User: The target is a type II toxin-antitoxin system MqsR family toxin from Pseudomonadota.

Target sequence: MPVKRRPHHDLARVKAKFATTDTLEATSTAIRNARDLGYSLLDIVAAVQALQHRDFVKSETAHSPPNSKVWHDTYNLAWDERFLYLKFAGETLIDVVLTSFKEVNND

Starting nanobody, with each chain numbered sequentially: QLQLVESGGGLVQAGGSMRLSCAASGSIIDDLFGWHRQAPGKQRELVAAIIPELTLYDDSVKGRFTISRDNTKNTVYLQMNSLKVEDTAVYYCARLDLGTGRRWYWGQGTQVTVSS

Backbone model:
């Protein structure tokens, strides 16, 4: 199972793509989860801009359905009094989307 | 320990201008700063943020408010122009220390009151 120890989607380029509330591409699930925590779209953009390489957890290809061209980059971010789980998914920077914005839970 | 002291608030007529200051302890060069506001009975909301290479604004203040910083004075500013009654709120400076603690630090707030 392909897993990488560095982002598939270059972090600086992701941050540039998601630099405003108008350019933020996020799933409705990610936006709703953020809203439930008290965060607006502007808060999501600010959190994305706060990401650093040290926050990176893993990059792996899609499992459901399997697709070796779609990569999921996972980050954990200390934000406010929370520890957040952010995930970006896509084949390329053109179609990459924020698919998770939630508190880290023990699994 | 990081500390933030806001100043510059007060009473102003609609259409007027005001500059808020946020003096920070220690170097601010790599940190994220945000200005938040909280009107009576409302939730605190982020209105502007600054990081080394980017400024961010809520749509309600875009074009009227400008966030900036002076790294030599370790101070972040919010210039507020064309003020409206609905801008009335307590304004809080917030700092995210990206280097160590990864916590938000909050000032005590400064009142801005815009009269019609």
């Amino acid at each position: 199972m392909p897993v990488k120890r560095r982002p598939h989607h270059d972090l600086a380029r992701v941050k540039a793509k998601f630099a405003t509330t108008d350019t933020l591409e996020a799933t409705s699930t990610a936006i709703r989860n953020a809203r439930d925590l008290g965060y607006s779209l502007l808060d999501i953009v600010a959190a994305v801009q706060a990401l650093q390489h040290r926050d990176f957890v893993k990059s792996e290809t899609a499992h459901s359905p399997p697709n070796s061209k779609v990569w999921h980059d996972t980050y954990n971010l200390a934000w406010d009094e929370r520890f957040l789980y952010l995930k970006f998914a896509g084949e390329t920077l053109i179609d990459v989307v924020l698919t998770s914005f939630k508190e880290v839970n023990n699994d | 320990q990081l500390q933030l002291v806001e100043s510059g608030g007060g009473l102003v007529q609609a259409g007027g201008s005001m500059r808020l200051s946020c003096a920070a302890s220690g170097s601010i060069i790599d940190d994220l700063f945000g200005w938040h506001r909280q009107a009576p009975g409302k939730q605190r909301e982020l209105v502007a943020a600054i990081i080394p290479e980017l400024t961010l604004y809520d749509d309600s203040v875009k074009g009227r408010f400008t966030i900036s910083r002076d790294n030599t004075k370790n101070t972040v500013y919010l210039q507020m122009n064309s003020l409206k009654v609905e801008d009335t709120a307590v304004y809080y400076c917030a700092r995210l220390d990206l280097g160590t603690g990864r916590r938000w630090y909050w000032g005590q707030g400064t009142q801005v009151t815009v009269s019609s």

All structures and binding effects here are computed predictions, not experimental measurements.

What does G99W do in the binder?

Reply: G99, in CDR3, makes a backbone hydrogen bond to the target's R54. With tryptophan there, predicted affinity is about the same, so the starting design stays. The hydrogen bond persists, as might be expected of a contact that needs no side chain.

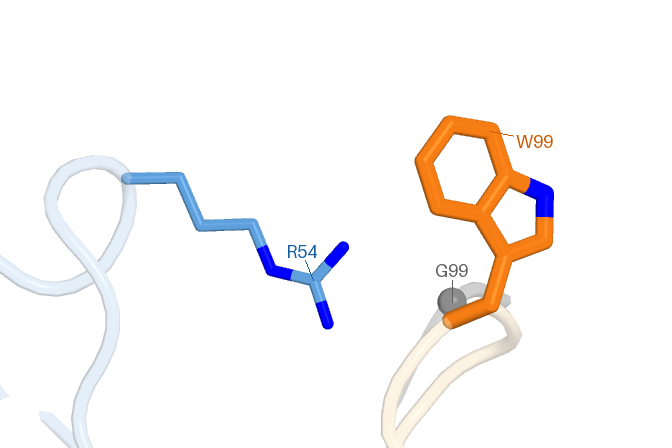
G99W beside target R54, with the old side chain in gray, the new one in orange and target residues in blue. Here and below, any dashes link polar atoms that lie close in one sampled model; the description keeps to bonds found in a majority of the models.

User: What about L56F?

Reply: L56, in CDR2, rests against V45 and A46 on a target helix. The mutant scores far below the starting design and is dropped. No reliable bound arrangement emerges, so one can only infer that the ring is too bulky for the space leucine occupies.

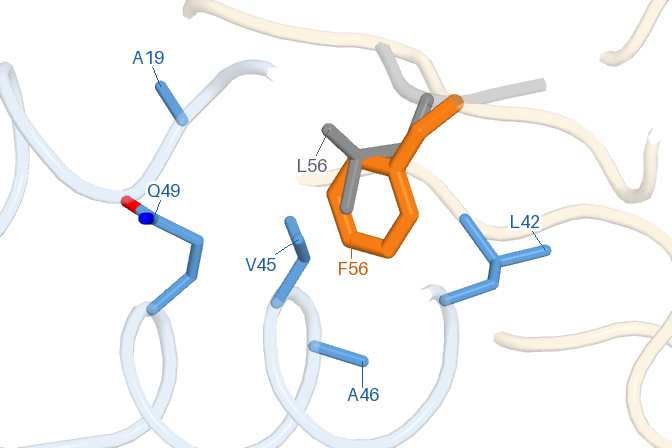
L56F with target A19, L42, V45, A46 and Q49.

User: How does L98M fare?

Reply: L98, in CDR3, touches the target's A50. The modelled interaction gets stronger, making this the best design so far. M98 keeps that contact, reaches target Q52, and forms backbone hydrogen bonds to Q52 and R54. Its flexible, unbranched side chain may let the loop settle where the main chain can also engage.

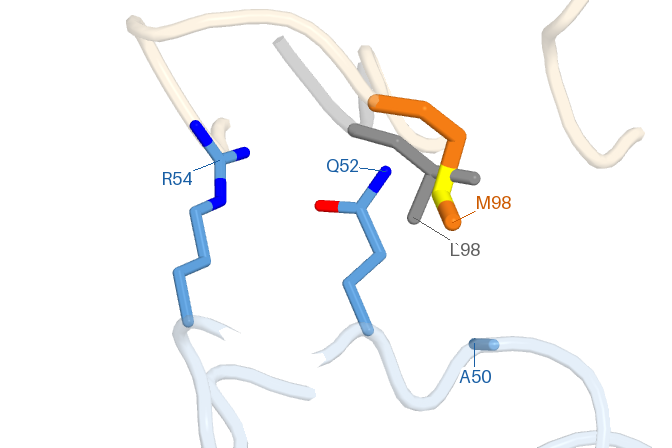
L98M with target A50, Q52 and R54.

User: And Y57L?

Reply: Y57, in CDR2, only grazes the target's L42. The mutant comes out level in the prediction and is not kept. Leucine makes the same marginal contact, suggesting that the ring contributes little.

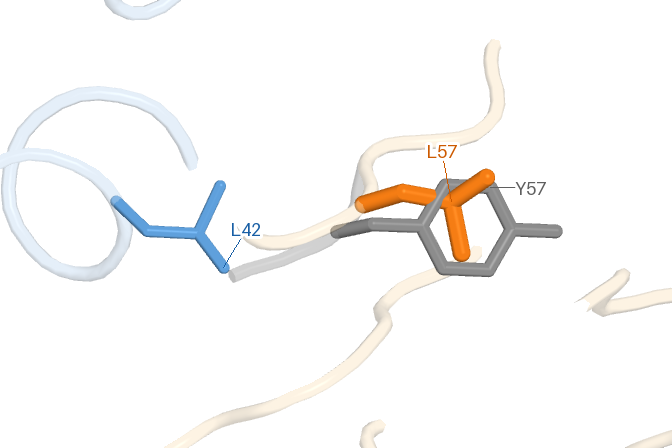
L57 replacing Y57 near target L42.

User: What happens with L96F?

Reply: L96, in CDR3, lies against W79 on a target strand. Predicted affinity hardly moves, so leucine stays. F96 touches both A50 and W79, and binder R102 gains a hydrogen bond to the target's A50 backbone. However, binder L32 loses contact with W79, and binder M98 loses its backbone bond to target R54. The gains and losses may cancel.

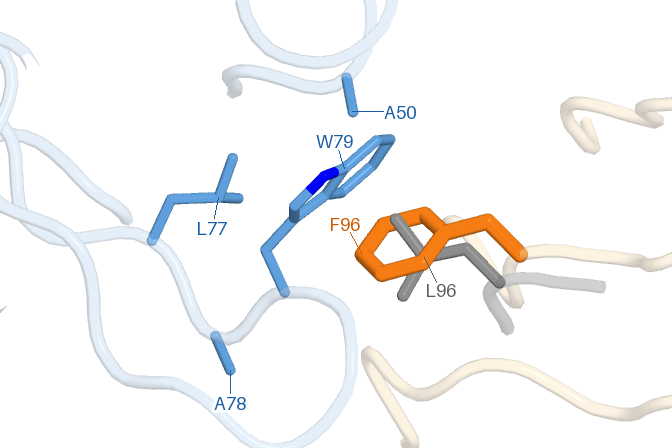
L96F with target A50, L77, A78 and W79.

User: What does L54I do?

Reply: The binder's L54, in CDR2, contacts target A19 and Q49. The modelled interaction is essentially unchanged, and the change is set aside. Isoleucine retains only Q49, which suggests that the A19 contact is dispensable.

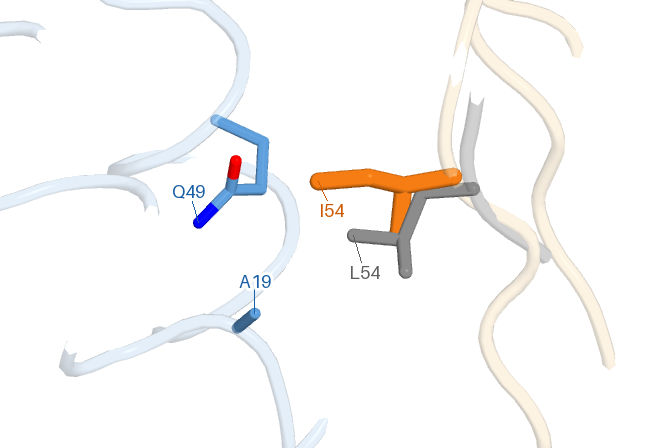
L54I with target A19 and Q49.

User: How about L96Y?

Reply: Position 96 still holds the leucine that meets target W79. Predicted affinity increases, and this becomes the best design so far, carrying L96Y/L98M. Y96 sits against target A50 and W79 and hydrogen bonds to the backbone of A78, although binder L32 again loses W79. Phenylalanine offers similar packing without a gain, so the likely advantage is tyrosine's hydroxyl finding a polar partner on the strand.

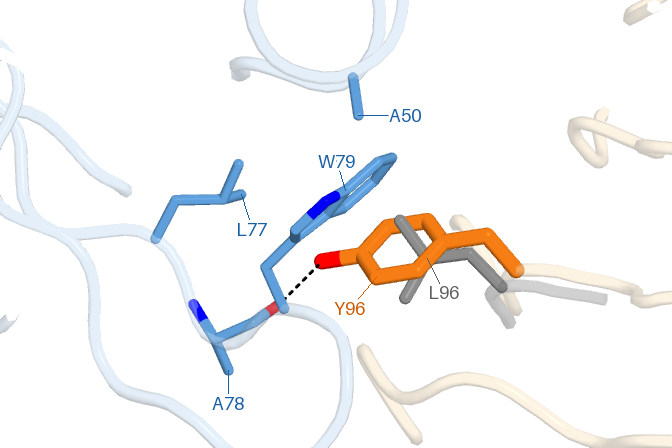
L96Y with target A50, L77, A78 and W79.

User: What is the effect of R102L?

Reply: R102, in CDR3, forms a salt bridge with target D55 and hydrogen bonds to Q52 and the A50 backbone. It also lies against target Q52 and R54, close to the latter's positive charge. The mutant scores about level with the best design so far, and arginine stays.

L102 has no stable target contact. Binder M98 loses its packing and backbone bond with Q52, while binder L32 regains target W79. Relief of the repulsion from R54 may help offset the losses, but the contacts do not fully explain the tie.

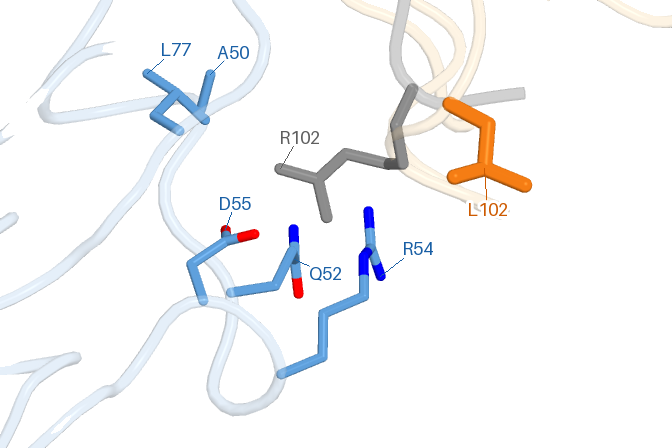
R102L with target A50, Q52, R54, D55 and L77.

User: And P52G?

Reply: The binder's P52, in CDR2, makes no lasting contact with the target. The mutant comes out ahead in the prediction, so P52G joins L96Y/L98M. Glycine makes no lasting contact either, leaving the gain unexplained by contacts. Removing proline's backbone constraint might help neighboring residues fit.

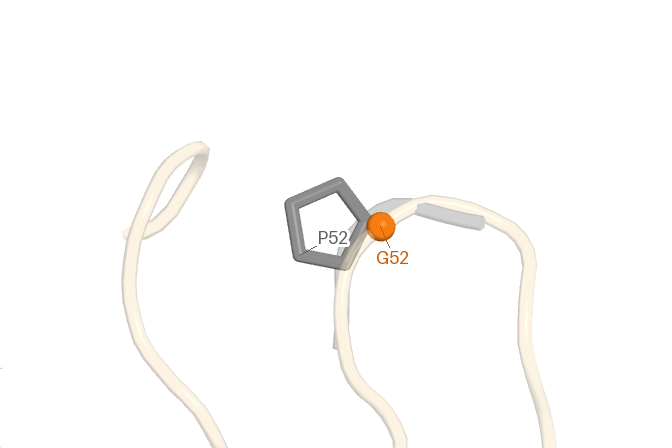
P52G, with no target residue near enough to be drawn.

User: What does Y96L do in this background?

Reply: Y96 contacts target A50 and W79 and bonds to the A78 backbone. On returning to leucine, the modelled interaction gets weaker, so tyrosine is retained. L96 touches only W79, and a new contact between binder R102 and target A78 apparently cannot make up for the missing ring and hydroxyl.

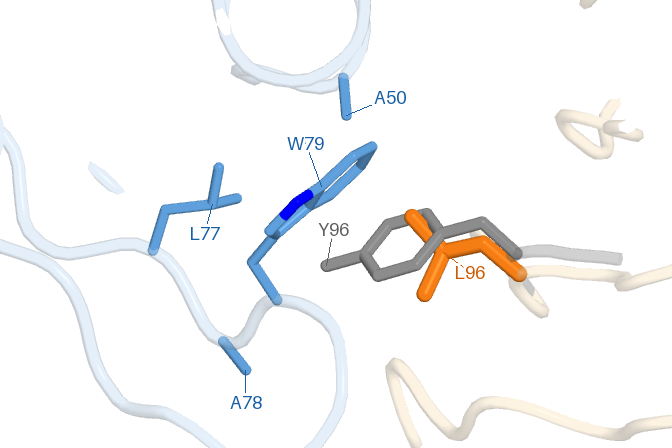
Y96L with target A50, L77, A78 and W79.

User: How does T100Y compare?

Reply: T100, in CDR3, just brushes the target's R54. Predicted affinity holds steady, and the change is not adopted. Tyrosine also only skims R54, so its extra surface seems to go unused.

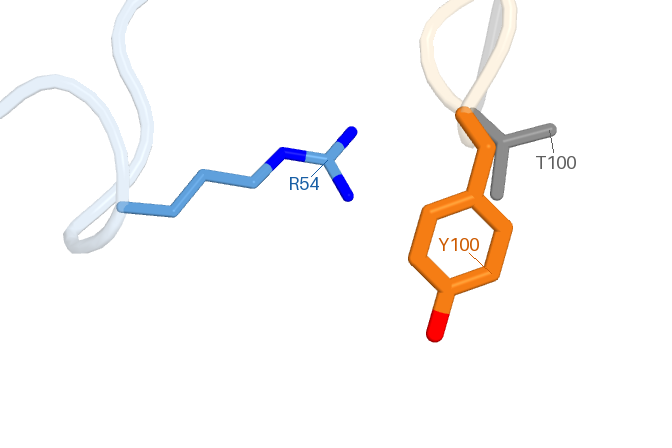
T100Y near target R54.

User: What about Y96N?

Reply: This replaces the tyrosine that spans target A50 and W79 and bonds to the A78 backbone. The mutant scores below the best design so far and is discarded. N96 keeps only W79, while binder I51 loses target Q49 and binder M98 stops packing against target Q52. Binder R102 gains contacts with target L77 and W79 and a bond between its backbone and that of D80. Asparagine is polar, but probably too short to reproduce tyrosine's packing and hydrogen bond.

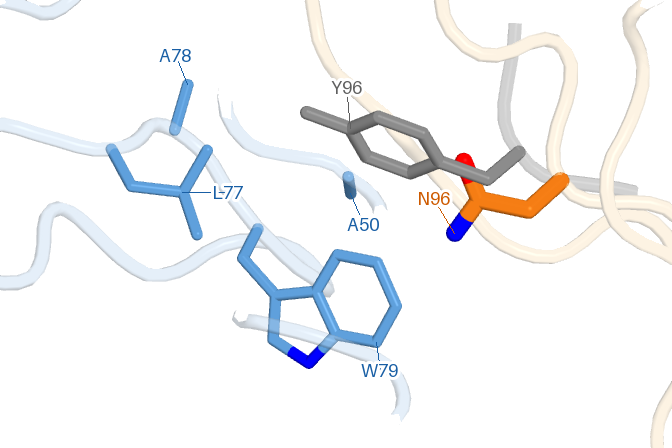
Y96N with target A50, L77, A78 and W79.

User: What happens with G101S?

Reply: G101, in CDR3, has no consistent contact with the target. Predicted affinity increases, and the best design so far now carries P52G/L96Y/L98M/G101S. Serine has no consistent contact either, and binder R102 loses its hydrogen bond to target Q52, so the contacts do not account for the gain. Serine allows fewer backbone shapes than glycine and might steady the loop.

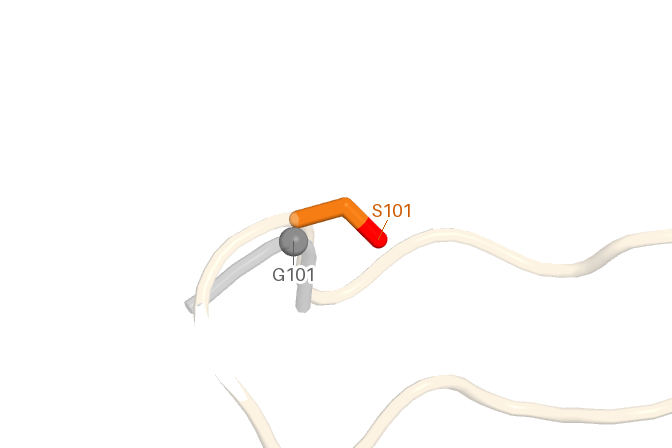
G101S, with no target residue close enough to show.

User: And Y57I?

Reply: Y57 now lightly touches target T21 and L42. The mutant comes out neither ahead nor behind in the prediction, so tyrosine remains. Isoleucine only grazes L42. Together with Y57L, this points to a tolerant position at the edge of the interface.

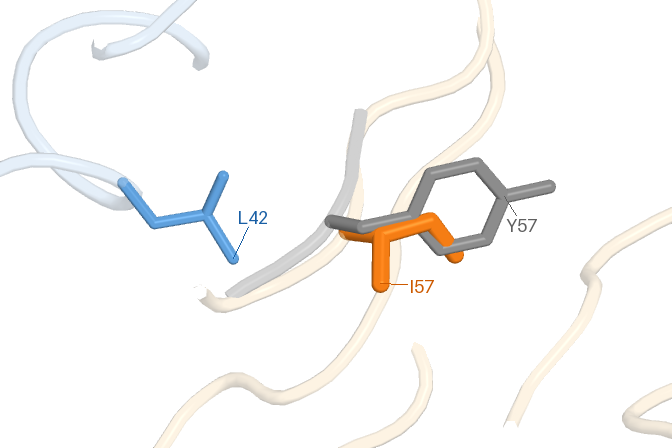
Y57I near target L42.

User: How does L56W fare?

Reply: L56 now nestles against target L42, V45 and A46. The modelled interaction gets much weaker, and leucine is kept. The mutant cannot be placed on the target with confidence, so its contacts are unknown. As with phenylalanine, a large, rigid ring probably cannot fit against this face of the helix, however hydrophobic it is.

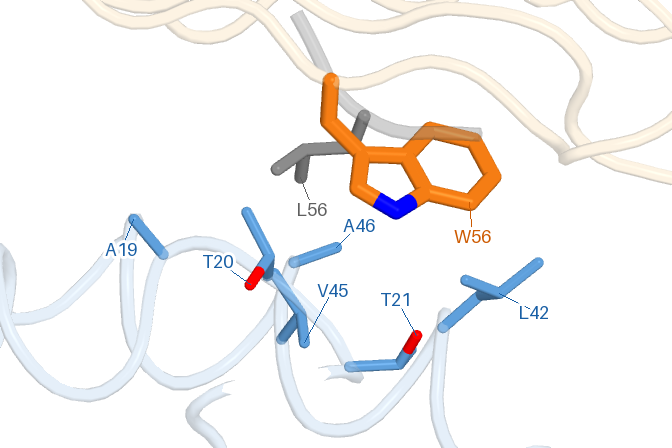
L56W with target A19, T20, T21, L42, V45 and A46.

User: What does T100S do?

Reply: T100 still makes only glancing contact with target R54. There is no real shift in predicted affinity, and threonine stays. Serine brushes R54 in the same way. Since neither a larger nor a smaller residue matters, this side chain probably contributes little.

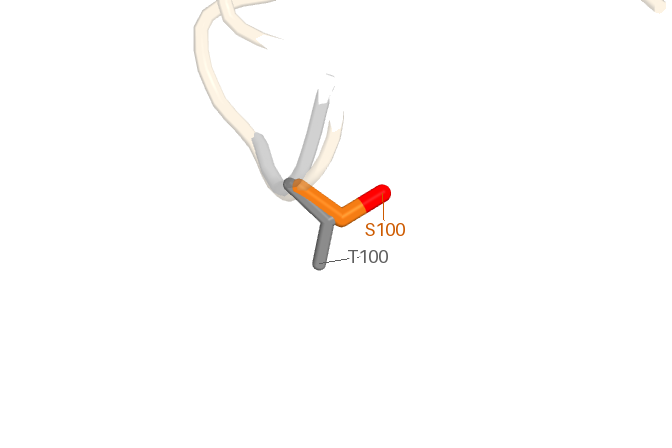
T100S, with no target residue drawn.

User: How about G99S?

Reply: G99 still bonds to target R54 through its backbone. The mutant scores on a par with the best design so far and is not carried forward. S99 preserves that bond, and binder R102 recovers its hydrogen bond to target Q52. Glycine, serine and tryptophan all appear able to present the main chain suitably.

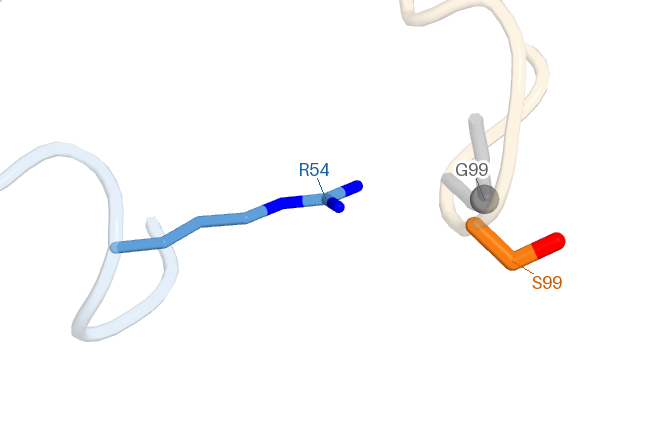
G99S beside target R54.

User: What is the effect of R102G?

Reply: R102 pairs with target D55, bonds to the A50 backbone and lies along R54 despite their like charges. Predicted affinity decreases sharply, so arginine is retained. Glycine makes only faint contact with target R54 and A78.

The lost salt bridge is unlikely to be the whole reason, because R102L loses it without penalty. Glycine may also leave the loop too flexible. Alternatively, arginine may matter more alongside P52G/G101S, which the leucine mutant lacks.

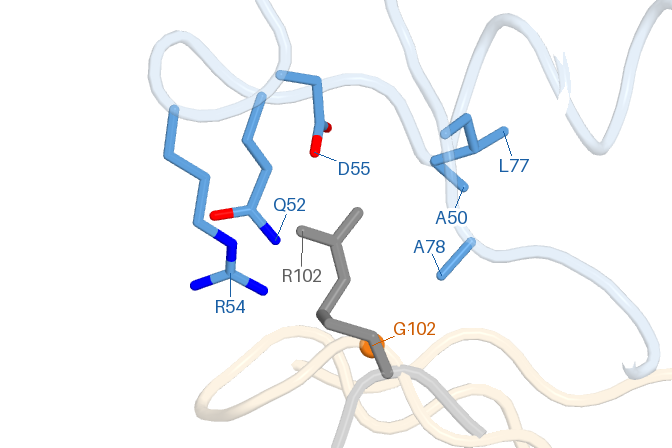
R102G with target A50, Q52, R54, D55, L77 and A78.

User: And R102W?

Reply: This replaces the same arginine, with its contacts to target A50, R54 and D55. The mutant comes out far behind in the prediction and is rejected. It has no dependable bound structure from which to read contacts. Given that leucine is tolerated in the earlier background, tryptophan's bulk may crowd the site or distort the loop.

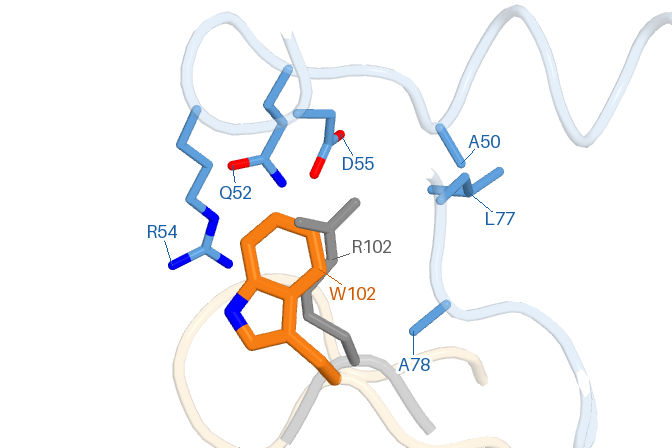
R102W laid onto the earlier design's pose, with target A50, Q52, R54, D55, L77 and A78.

User: Which design is best overall?

Reply: The one carrying P52G/L96Y/L98M/G101S. It scores far above the starting design, and its interface is predicted with confidence.

Final sequence: QLQLVESGGGLVQAGGSMRLSCAASGSIIDDLFGWHRQAPGKQRELVAAIIGELTLYDDSVKGRFTISRDNTKNTVYLQMNSLKVEDTAVYYCARYDMGTSRRWYWGQGTQVTVSS

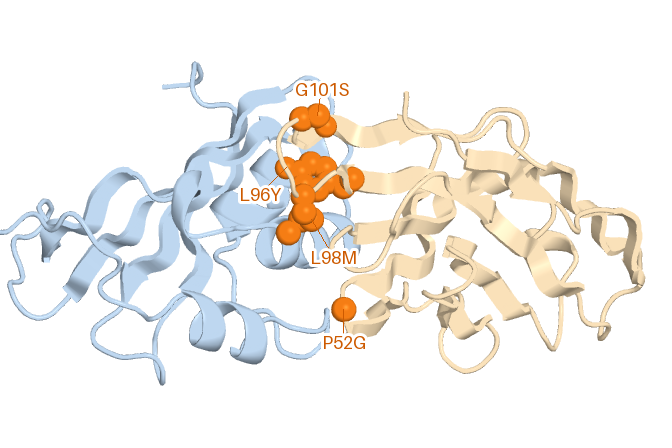
The whole final complex, with the target in pale blue, the binder in pale orange and side chains that differ from the start as orange spheres.

User: What does this target want from a binder?

Reply: The predictions favor aliphatic side chains along the target's helical surface from L42 to Q49. Binder L56 meets L42, V45 and A46, and leucine is strongly preferred there over either aromatic residue tried. Around it, binder L32 touches target A46, binder L46 touches target L42 and D43, and binder I51 and L54 touch target Q49, with isoleucine also acceptable at 54. Framework K62 adds a hydrogen bond to target T21 and a salt bridge with D22, although binder D59 puts a like charge near D22. No mutant tests those framework contacts.

In CDR3, the predictions favor tyrosine at 96, which packs against target A50 and W79 while bonding to the A78 backbone, and methionine at 98, which lies against target A50 and Q52. Binder W104, also untested, covers target W79 and D80. The binder's main chain at 98 and 99 supplies hydrogen bonds to target R54. Arginine at 102 pairs with target D55, though leucine matches it in an earlier background. Glycine at binder position 52 and serine at 101 are favored without steady target contacts, possibly through loop shape.

Binder positions 57, 99 and 100 accept the side chains tried but gain nothing from them. The choices the predictions disfavor are leucine or asparagine at 96 and, most strongly, phenylalanine or tryptophan at 56 and glycine or tryptophan at 102.